# Side-chain edits in an antibody Fv designed against an Ekhidna DUF4296 protein

The target was a DUF4296 domain-containing protein from Ekhidna, possibly a single domain of it. The site was a helical surface combining acidic side chains with aromatic and aliphatic patches.

Target sequence: MRSIFLTVLVIVCSCTGSNVPEDLINREKMVKVMTEIHLLESKISNLYLADGDSIQVVYDHYEKLLFQDLGITQDQYERSFNYYVDNPNEFEKIYTTVVDSLMEKEKRFK

Starting Fv: VH: QVQLVQSGSEVKKPGASVKVSCKASGYSSRQAFISWVRQAPGQGLEWMGWILFGSTNTKYGNNLQGRVTVTTDTSTATAYMEVRSLTSDDTAVYYCARNAVPPPFDWFDVWGQGTLVTVSS VL: DVVMTQSPLSLPVTLGQPASISCRSSQSLLSDNGNNYLNWFQQRPGQSPRRLIYKASERDSGVPDRFSGSGSGTTFTLKISRVEAEDVGIYYCMQTFNGPLTFGQGTKVEIK

This is the structural model for those sequences.
Amino acid sequence: MRSIFLTVLVIVCSCTGSNVPEDLINREKMVKVMTEIHLLESKISNLYLADGDSIQVVYDHYEKLLFQDLGITQDQYERSFNYYVDNPNEFEKIYTTVVDSLMEKEKRFK
Amino acid sequence: QVQLVQSGSEVKKPGASVKVSCKASGYSSRQAFISWVRQAPGQGLEWMGWILFGSTNTKYGNNLQGRVTVTTDTSTATAYMEVRSLTSDDTAVYYCARNAVPPPFDWFDVWGQGTLVTVSS
Amino acid sequence: DVVMTQSPLSLPVTLGQPASISCRSSQSLLSDNGNNYLNWFQQRPGQSPRRLIYKASERDSGVPDRFSGSGSGTTFTLKISRVEAEDVGIYYCMQTFNGPLTFGQGTKVEIK
Repeated sequence: MRSIFLTVLVIVCSCTGSNVPEDLINREKMVKVMTEIHLLESKISNLYLADGDSIQVVYDHYEKLLFQDLGITQDQYERSFNYYVDNPNEFEKIYTTVVDSLMEKEKRFK
Repeated sequence: QVQLVQSGSEVKKPGASVKVSCKASGYSSRQAFISWVRQAPGQGLEWMGWILFGSTNTKYGNNLQGRVTVTTDTSTATAYMEVRSLTSDDTAVYYCARNAVPPPFDWFDVWGQGTLVTVSS
Repeated sequence: DVVMTQSPLSLPVTLGQPASISCRSSQSLLSDNGNNYLNWFQQRPGQSPRRLIYKASERDSGVPDRFSGSGSGTTFTLKISRVEAEDVGIYYCMQTFNGPLTFGQGTKVEIK
């Protein structure tokens, strides 16, 4: 009398930690986020301030407000940015759209 | 326009460390990459690594064997590069360079003046 | 790492004559959108490097039009249509597309 042994293969995926952030900002939203960040940088760079340390403090303040308005965190943005930088063909598609948006806005404001 | 001003030249003994500063003036952004590039006497350019300003996101060249650390200080708009365990092969001019846009785009539009590091016994 | 190979390494030229420098990449620098991420730098004696060309063929602001870049994929060329005395120096290609940033060995341009 022999019992049938069912061998259950347990696949332990030690790779469930991933190179892709769980909260990755998708391509469409990343275009919007990066466009807004560049516009903020342009506005801050046009301010007369005593030194670069003052500019950085002002930038950091408004960047935090911008992230709140966009519904993202600084850490989420940085992780998403790092992912896209490491994927140049995908990042090229994002950044080309960002540059096109910025050039269009520059023409309107001139 | 951004200008990069580096710390002065240094003379070090083998086994010591050196830390070079690179201060951005004008304006800076959190999307700026600061790279470090060195040039041994009579030799070409060697990329050492980059840092995204205001973050811990770094990448290093494969030939540096973990001896290089790059950092930034956002309160002073300054980037730093430290080379540990110096040998005479580390004698070089060390440049910082900035790109206002992320890789792969339009790299190294602004360079510092260079810092000579001499390693001798 | 992507290997960048420049030719020639030494280029003596006659003032007012053209000069041509080749750069070859061990991997393609051509993106899905058709851009080539290859830069050219000039280093005059005793100076920091200066960017001349980006995206293989785009001249940087303030760079004289006697400098031009061309090429695609793995093979690129920098041309100086009429060499001037101020063009003496070392010229480097650099790629930014694949892995760690890498430079060519440099081409020394000098007036003979």

All structures and effects on binding were computed rather than measured. Numbering is sequential along each chain; H: and L: mark the binder's heavy and light chains, and unprefixed residues belong to the target.

In the starting model, CDR-H1 lay near His38, Glu41 and Asp60, and CDR-H2 near Phe81, Asn82 and Asp86. CDR-H3 covered Pro88, Phe91 and Tyr95, while CDR-L1 met Asn89 and Glu92. Each variant was compared with its parent, the best design up to that point.

## 1. L:S31H

According to the structural model, L:S31H greatly decreased binding and was discarded. L:Ser31 in CDR-L1 had hydrogen-bonded to Glu92. The variant could not be placed reliably, but an imidazole may be too bulky to replace that small hydroxyl.

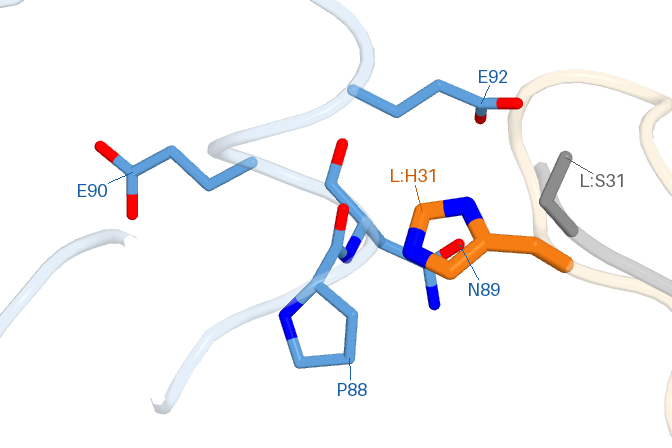
L:S31H overlaid on the parent's pose near Pro88, Asn89 and Glu92, with the old side chain gray, the new one orange and target residues blue. Here and below, any dashes link polar atoms that lie close in one sampled model; the discussion ignores those that don't recur across predictions.

## 2. H:P104S

Relative to the parent, H:P104S markedly weakened the predicted association and was dropped. H:Pro104 in CDR-H3 had rested against Pro88. No dependable complex emerged with serine, which plausibly offered too little nonpolar surface to this patch.

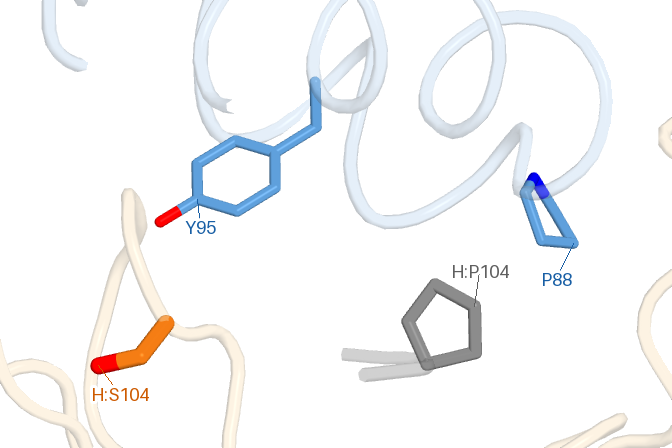
H:P104S superimposed on the parent's pose, with Pro88 and Tyr95.

## 3. L:F97L

There was reason to expect much weaker binding with L:F97L, which was not kept. L:Phe97 in CDR-L3 had packed against Pro88, and the variant's placement was uncertain. Aromatic faces pair well with proline rings, so hydrophobicity alone may have been insufficient.

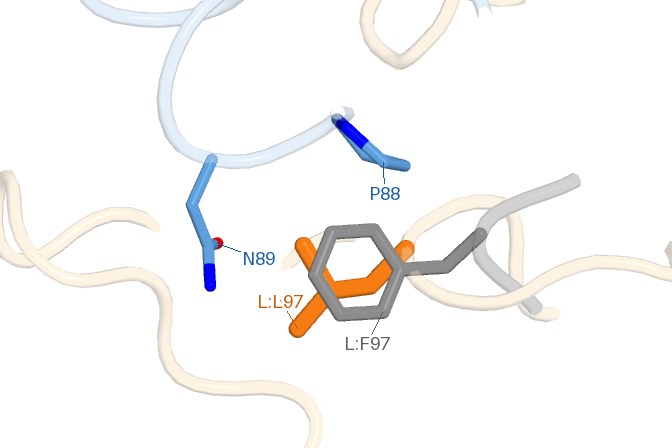
L:F97L beside Pro88 and Asn89.

## 4. L:Y37T

In the model, L:Y37T sharply decreased binding and was rejected. L:Tyr37 in CDR-L1 had both packed against Glu92 and hydrogen-bonded to it. The new contacts were unresolved, but threonine's hydroxyl probably sat too close to the backbone to reach the carboxylate.

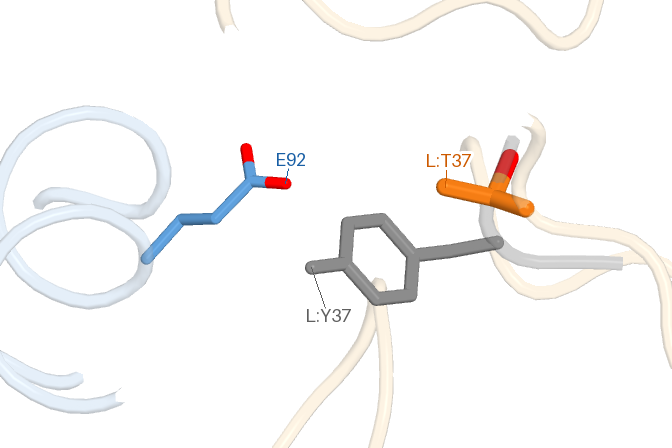
L:Y37T shown with Glu92.

## 5. L:Y37P

Compared with the parent, L:Y37P weakened the predicted association, and tyrosine stayed. Proline has neither the reach nor the hydroxyl with which L:Tyr37 engaged Glu92. Neither replacement gave a reliable complex, so contacts could not explain why proline cost less than threonine.

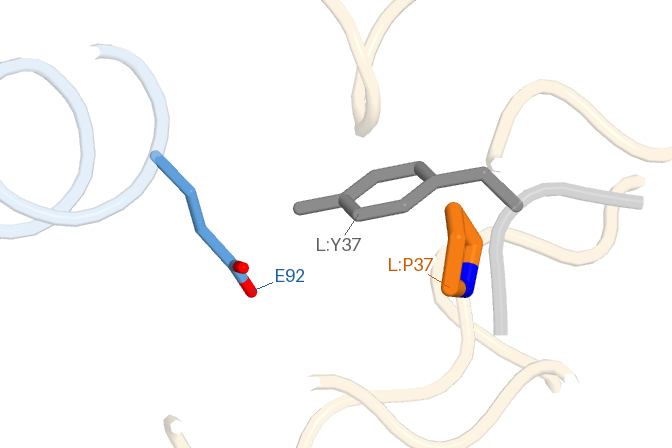
L:Y37P shown with Glu92.

## 6. H:K59I + L:N33D

H:K59I + L:N33D was expected to make binding much weaker and was discarded. H:Lys59 in CDR-H2 had formed a salt bridge with Asp86, and L:Asn33 in CDR-L1 a hydrogen bond with Glu92. Isoleucine cannot pair with an acid, and aspartate could repel Glu92. The variant's geometry was uncertain, and neither edit's share could be isolated.

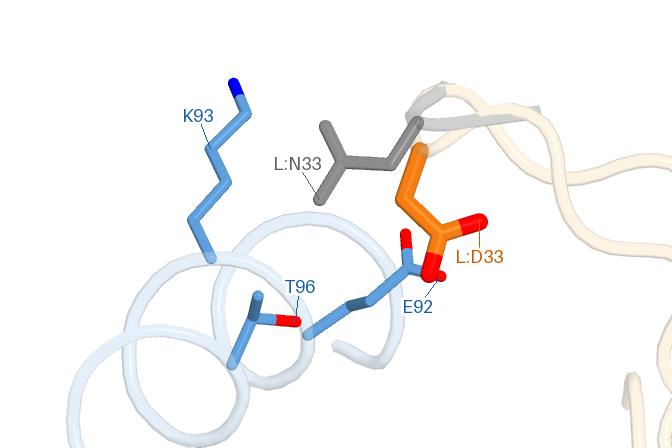
L:N33D overlaid on the parent's pose near Glu92, Lys93 and Thr96.

## 7. H:F33I

The model indicated that H:F33I greatly decreased binding, so the parent stood. H:Phe33 in CDR-H1 had lain against Phe81. No trustworthy pose was found with isoleucine, whose shorter, branched side chain may not have reproduced the aromatic contact.

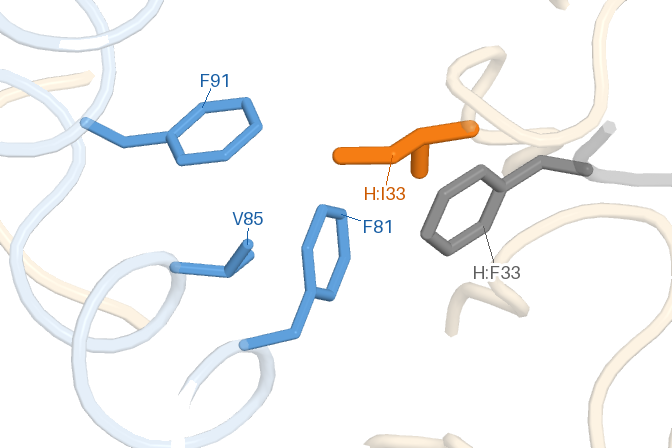
H:F33I with Phe81, Val85 and Phe91.

## 8. H:S29H + H:P102R

Relative to the parent, H:S29H + H:P102R severely weakened the computed association and was dropped. H:Ser29 in CDR-H1 had hydrogen-bonded to Glu41, while H:Pro102 in CDR-H3 nestled among Phe81, Phe91 and Tyr95. The variant had no well-defined pose. Crowding near Glu41, a charge in the aromatic patch, or both could have been responsible.

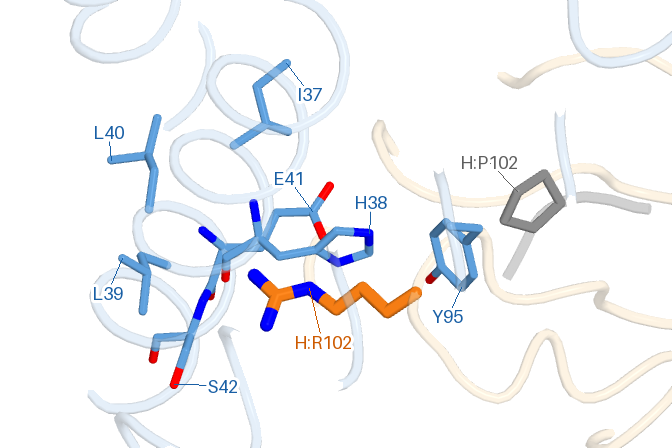
H:P102R superimposed on the parent's pose, with Ile37 through Ser42 and Tyr95.

## 9. H:L52K

There was reason to expect stronger binding with H:L52K, which became the parent. H:Leu52 in CDR-H2 had packed against Phe81, whereas lysine only grazed Tyr77. Elsewhere, H:Arg30 gained a backbone hydrogen bond to Glu41, and H:Gln31 lost its bond to Tyr77. These contacts did not clearly explain the gain, although a positive charge may have suited the acidic surroundings.

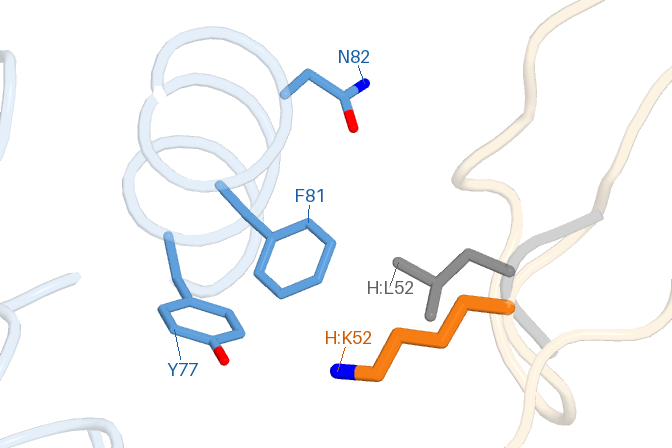
H:L52K with Tyr77, Phe81 and Asn82.

## 10. H:N57R + H:K59L

According to the model, H:N57R + H:K59L decreased binding and was not kept. In CDR-H2, H:Asn57 had contacted Glu78 and hydrogen-bonded to Asn82. Arginine bonded to the Asn82 backbone and took over the Asp86 salt bridge from H:Lys59, while leucine made no lasting contact. Packing of H:Thr74 on Gln56 and H:Pro103 on Val85 disappeared. Relocating the salt bridge apparently did not offset the pair's combined losses.

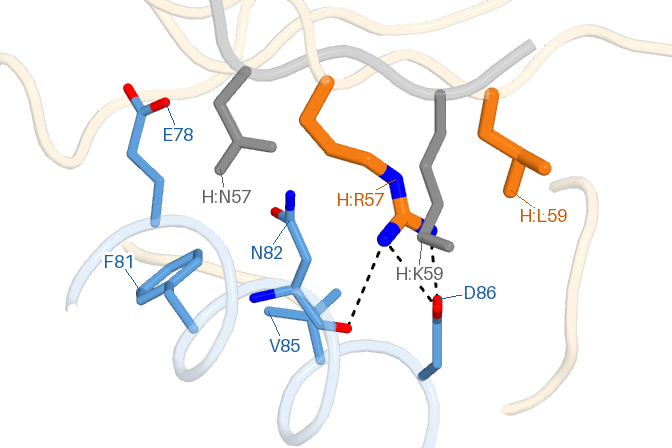
H:N57R + H:K59L with Glu78, Asn82, Val85 and Asp86.

## 11. L:S31R

Against the parent, L:S31R greatly weakened the predicted association and was rejected. Serine's hydrogen bond to Glu92 gave way to marginal contact with Pro88 and Asn89. H:Gln31 regained its bond to Tyr77, but heavy-chain contacts with Gln56, Val85 and Phe91 were lost. As with histidine, size was the likely problem, despite a charge complementary to Glu92.

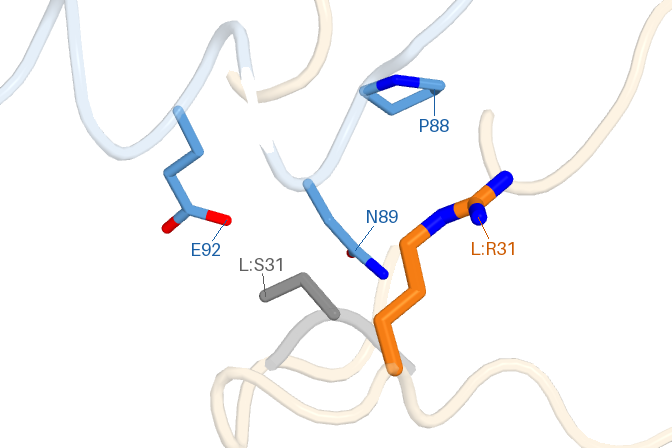
L:S31R near Pro88, Asn89 and Glu92.

## 12. H:S28Y + L:S31H

Much weaker binding was expected from H:S28Y + L:S31H, and the pair was discarded. H:Ser28 in CDR-H1 had only brushed Glu41 and Gln56, whereas L:Ser31 bonded to Glu92. The new contacts could not be assigned. L:S31H had been damaging alone and may have accounted for the loss, leaving the tyrosine's effect unknown.

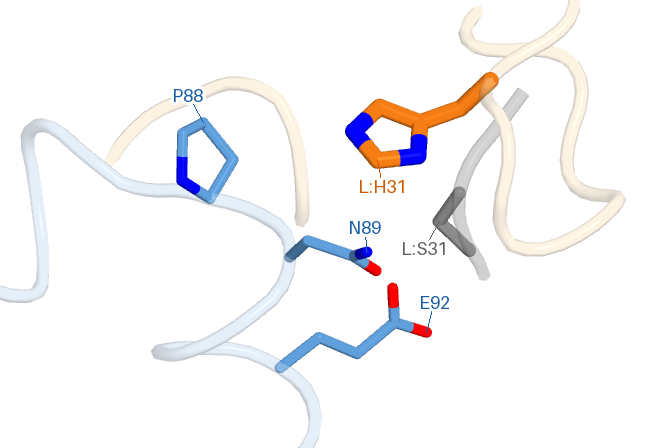
L:S31H near Pro88, Asn89 and Glu92.

## 13. H:F53Y + H:P104L

In the model, H:F53Y + H:P104L increased binding, and both edits were carried forward. Neither H:Phe53 nor H:Tyr53 in CDR-H2 touched the target consistently. H:Pro104 had only skimmed Pro88 and Phe91 in this parent, whereas leucine packed against both and against Glu92. H:Phe105 lost its Phe91 contact, and H:Gln31 gained a hydrogen bond to Glu41. Fuller nonpolar packing would fit both this gain and the loss with H:P104S, but the leucine was not tested alone.

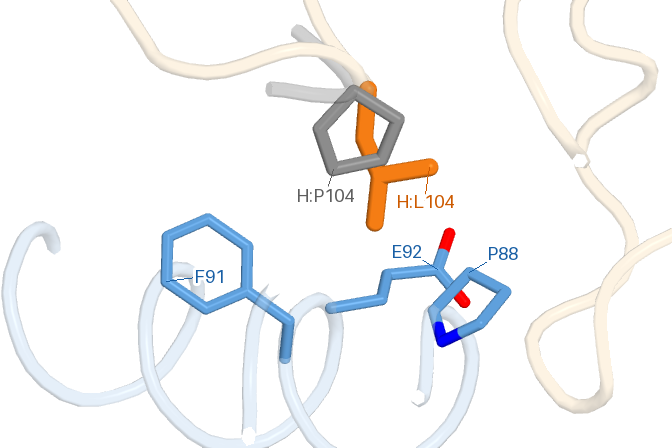
H:P104L with Pro88, Phe91 and Glu92.

## 14. L:N35H

Relative to the parent, L:N35H left the predicted association essentially unaltered and was not adopted. L:Asn35 in CDR-L1 had hydrogen-bonded to Glu92, which histidine scarcely reached, while H:Phe105 recovered its Phe91 contact. The bond may have been dispensable, or the restored packing may have compensated.

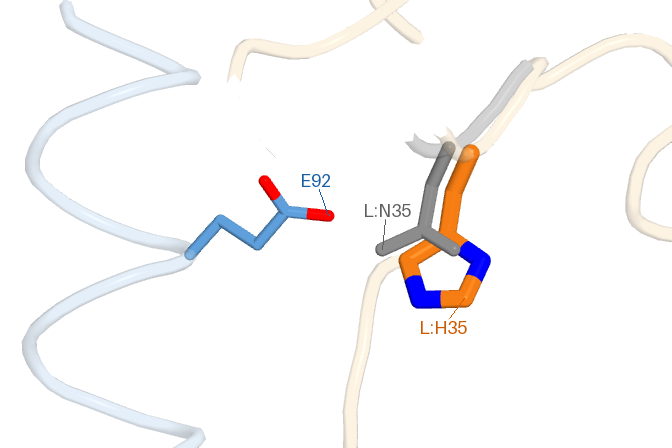
L:N35H beside Glu92.

## 15. H:V101P

H:V101P was expected to make binding stronger and was retained. H:Val101 in CDR-H3 had packed against Tyr95, but proline made no persistent contact. H:Leu104 replaced H:Phe105 against Tyr95, and H:Thr56 gained a backbone hydrogen bond to Glu78. The benefit was probably indirect, with proline restricting the loop to a shape that suited its neighbors.

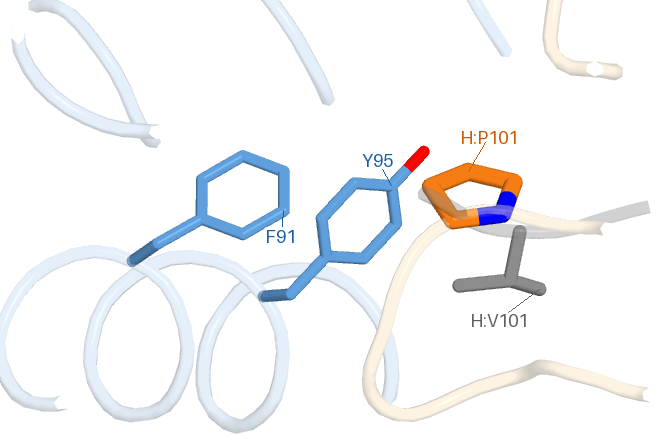
H:V101P with Phe91 and Tyr95.

## 16. H:N57K

According to the model, H:N57K greatly decreased binding and was dropped. H:Asn57 had packed against Glu78 and Asn82, hydrogen-bonding to the backbone of the former and to the latter. Lysine kept only the Asn82 packing, and H:Thr56 lost its bonds to Glu78. Together with the arginine-containing variant, this suggested that a compact amide fitted here better than a long cation.

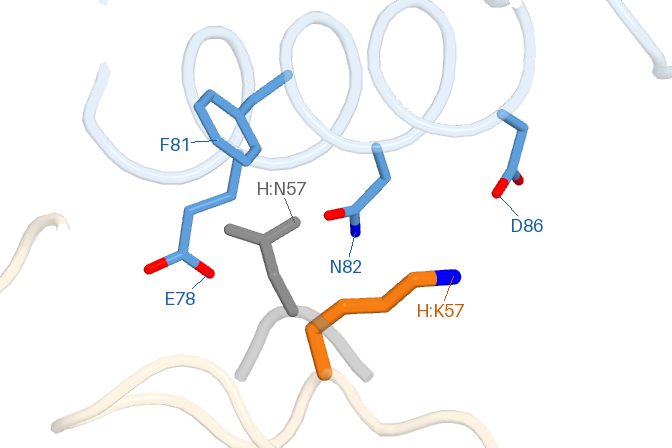
H:N57K with Glu78, Phe81, Asn82 and Asp86.

## Final design

The best design carried H:L52K + H:F53Y + H:V101P + H:P104L. It was predicted to bind far better than the starting Fv, and its interface was modelled with confidence.

Final Fv: VH: QVQLVQSGSEVKKPGASVKVSCKASGYSSRQAFISWVRQAPGQGLEWMGWIKYGSTNTKYGNNLQGRVTVTTDTSTATAYMEVRSLTSDDTAVYYCARNAPPPLFDWFDVWGQGTLVTVSS VL: DVVMTQSPLSLPVTLGQPASISCRSSQSLLSDNGNNYLNWFQQRPGQSPRRLIYKASERDSGVPDRFSGSGSGTTFTLKISRVEAEDVGIYYCMQTFNGPLTFGQGTKVEIK

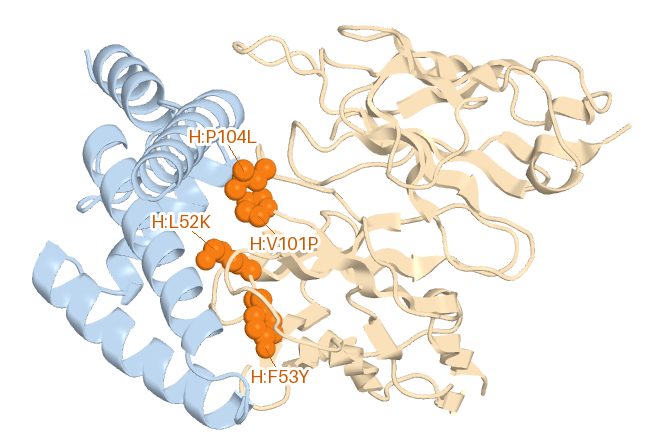
The final complex, with the target pale blue, the binder pale orange and side chains differing from the start as orange spheres.

## What the predictions favored

In the light chain, the predictions favored neutral hydrogen-bond donors around Glu92: a small hydroxyl at L:Ser31, a long aromatic one at L:Tyr37 and, less certainly, an amide at L:Asn33. L:Asn35 tolerated histidine. Aromatic rings were preferred at L:Phe97 against Pro88 and at H:Phe33 against Phe81.

In CDR-H2, they favored H:Lys52, which packed against Phe81 in the final model, and the amide of H:Asn57 between Glu78 and Asn82. The bonds from H:Lys59 to Asp86, H:Ser29 to Glu41 and H:Arg30 to Asp60 were also present at the end, though none was probed alone. In CDR-H3, they favored H:Pro101 and, on the evidence of a paired edit, nonpolar H:Leu104, which finished alongside H:Pro103 on Tyr95.

The predictions argued against enlarging L:Ser31, trimming the aromatics L:Tyr37, L:Phe97 or H:Phe33, or putting a small polar residue at heavy-chain position 104. Acidic as the site was, they did not favor positive charge where it displaced a short, well-placed hydrogen-bonding side chain.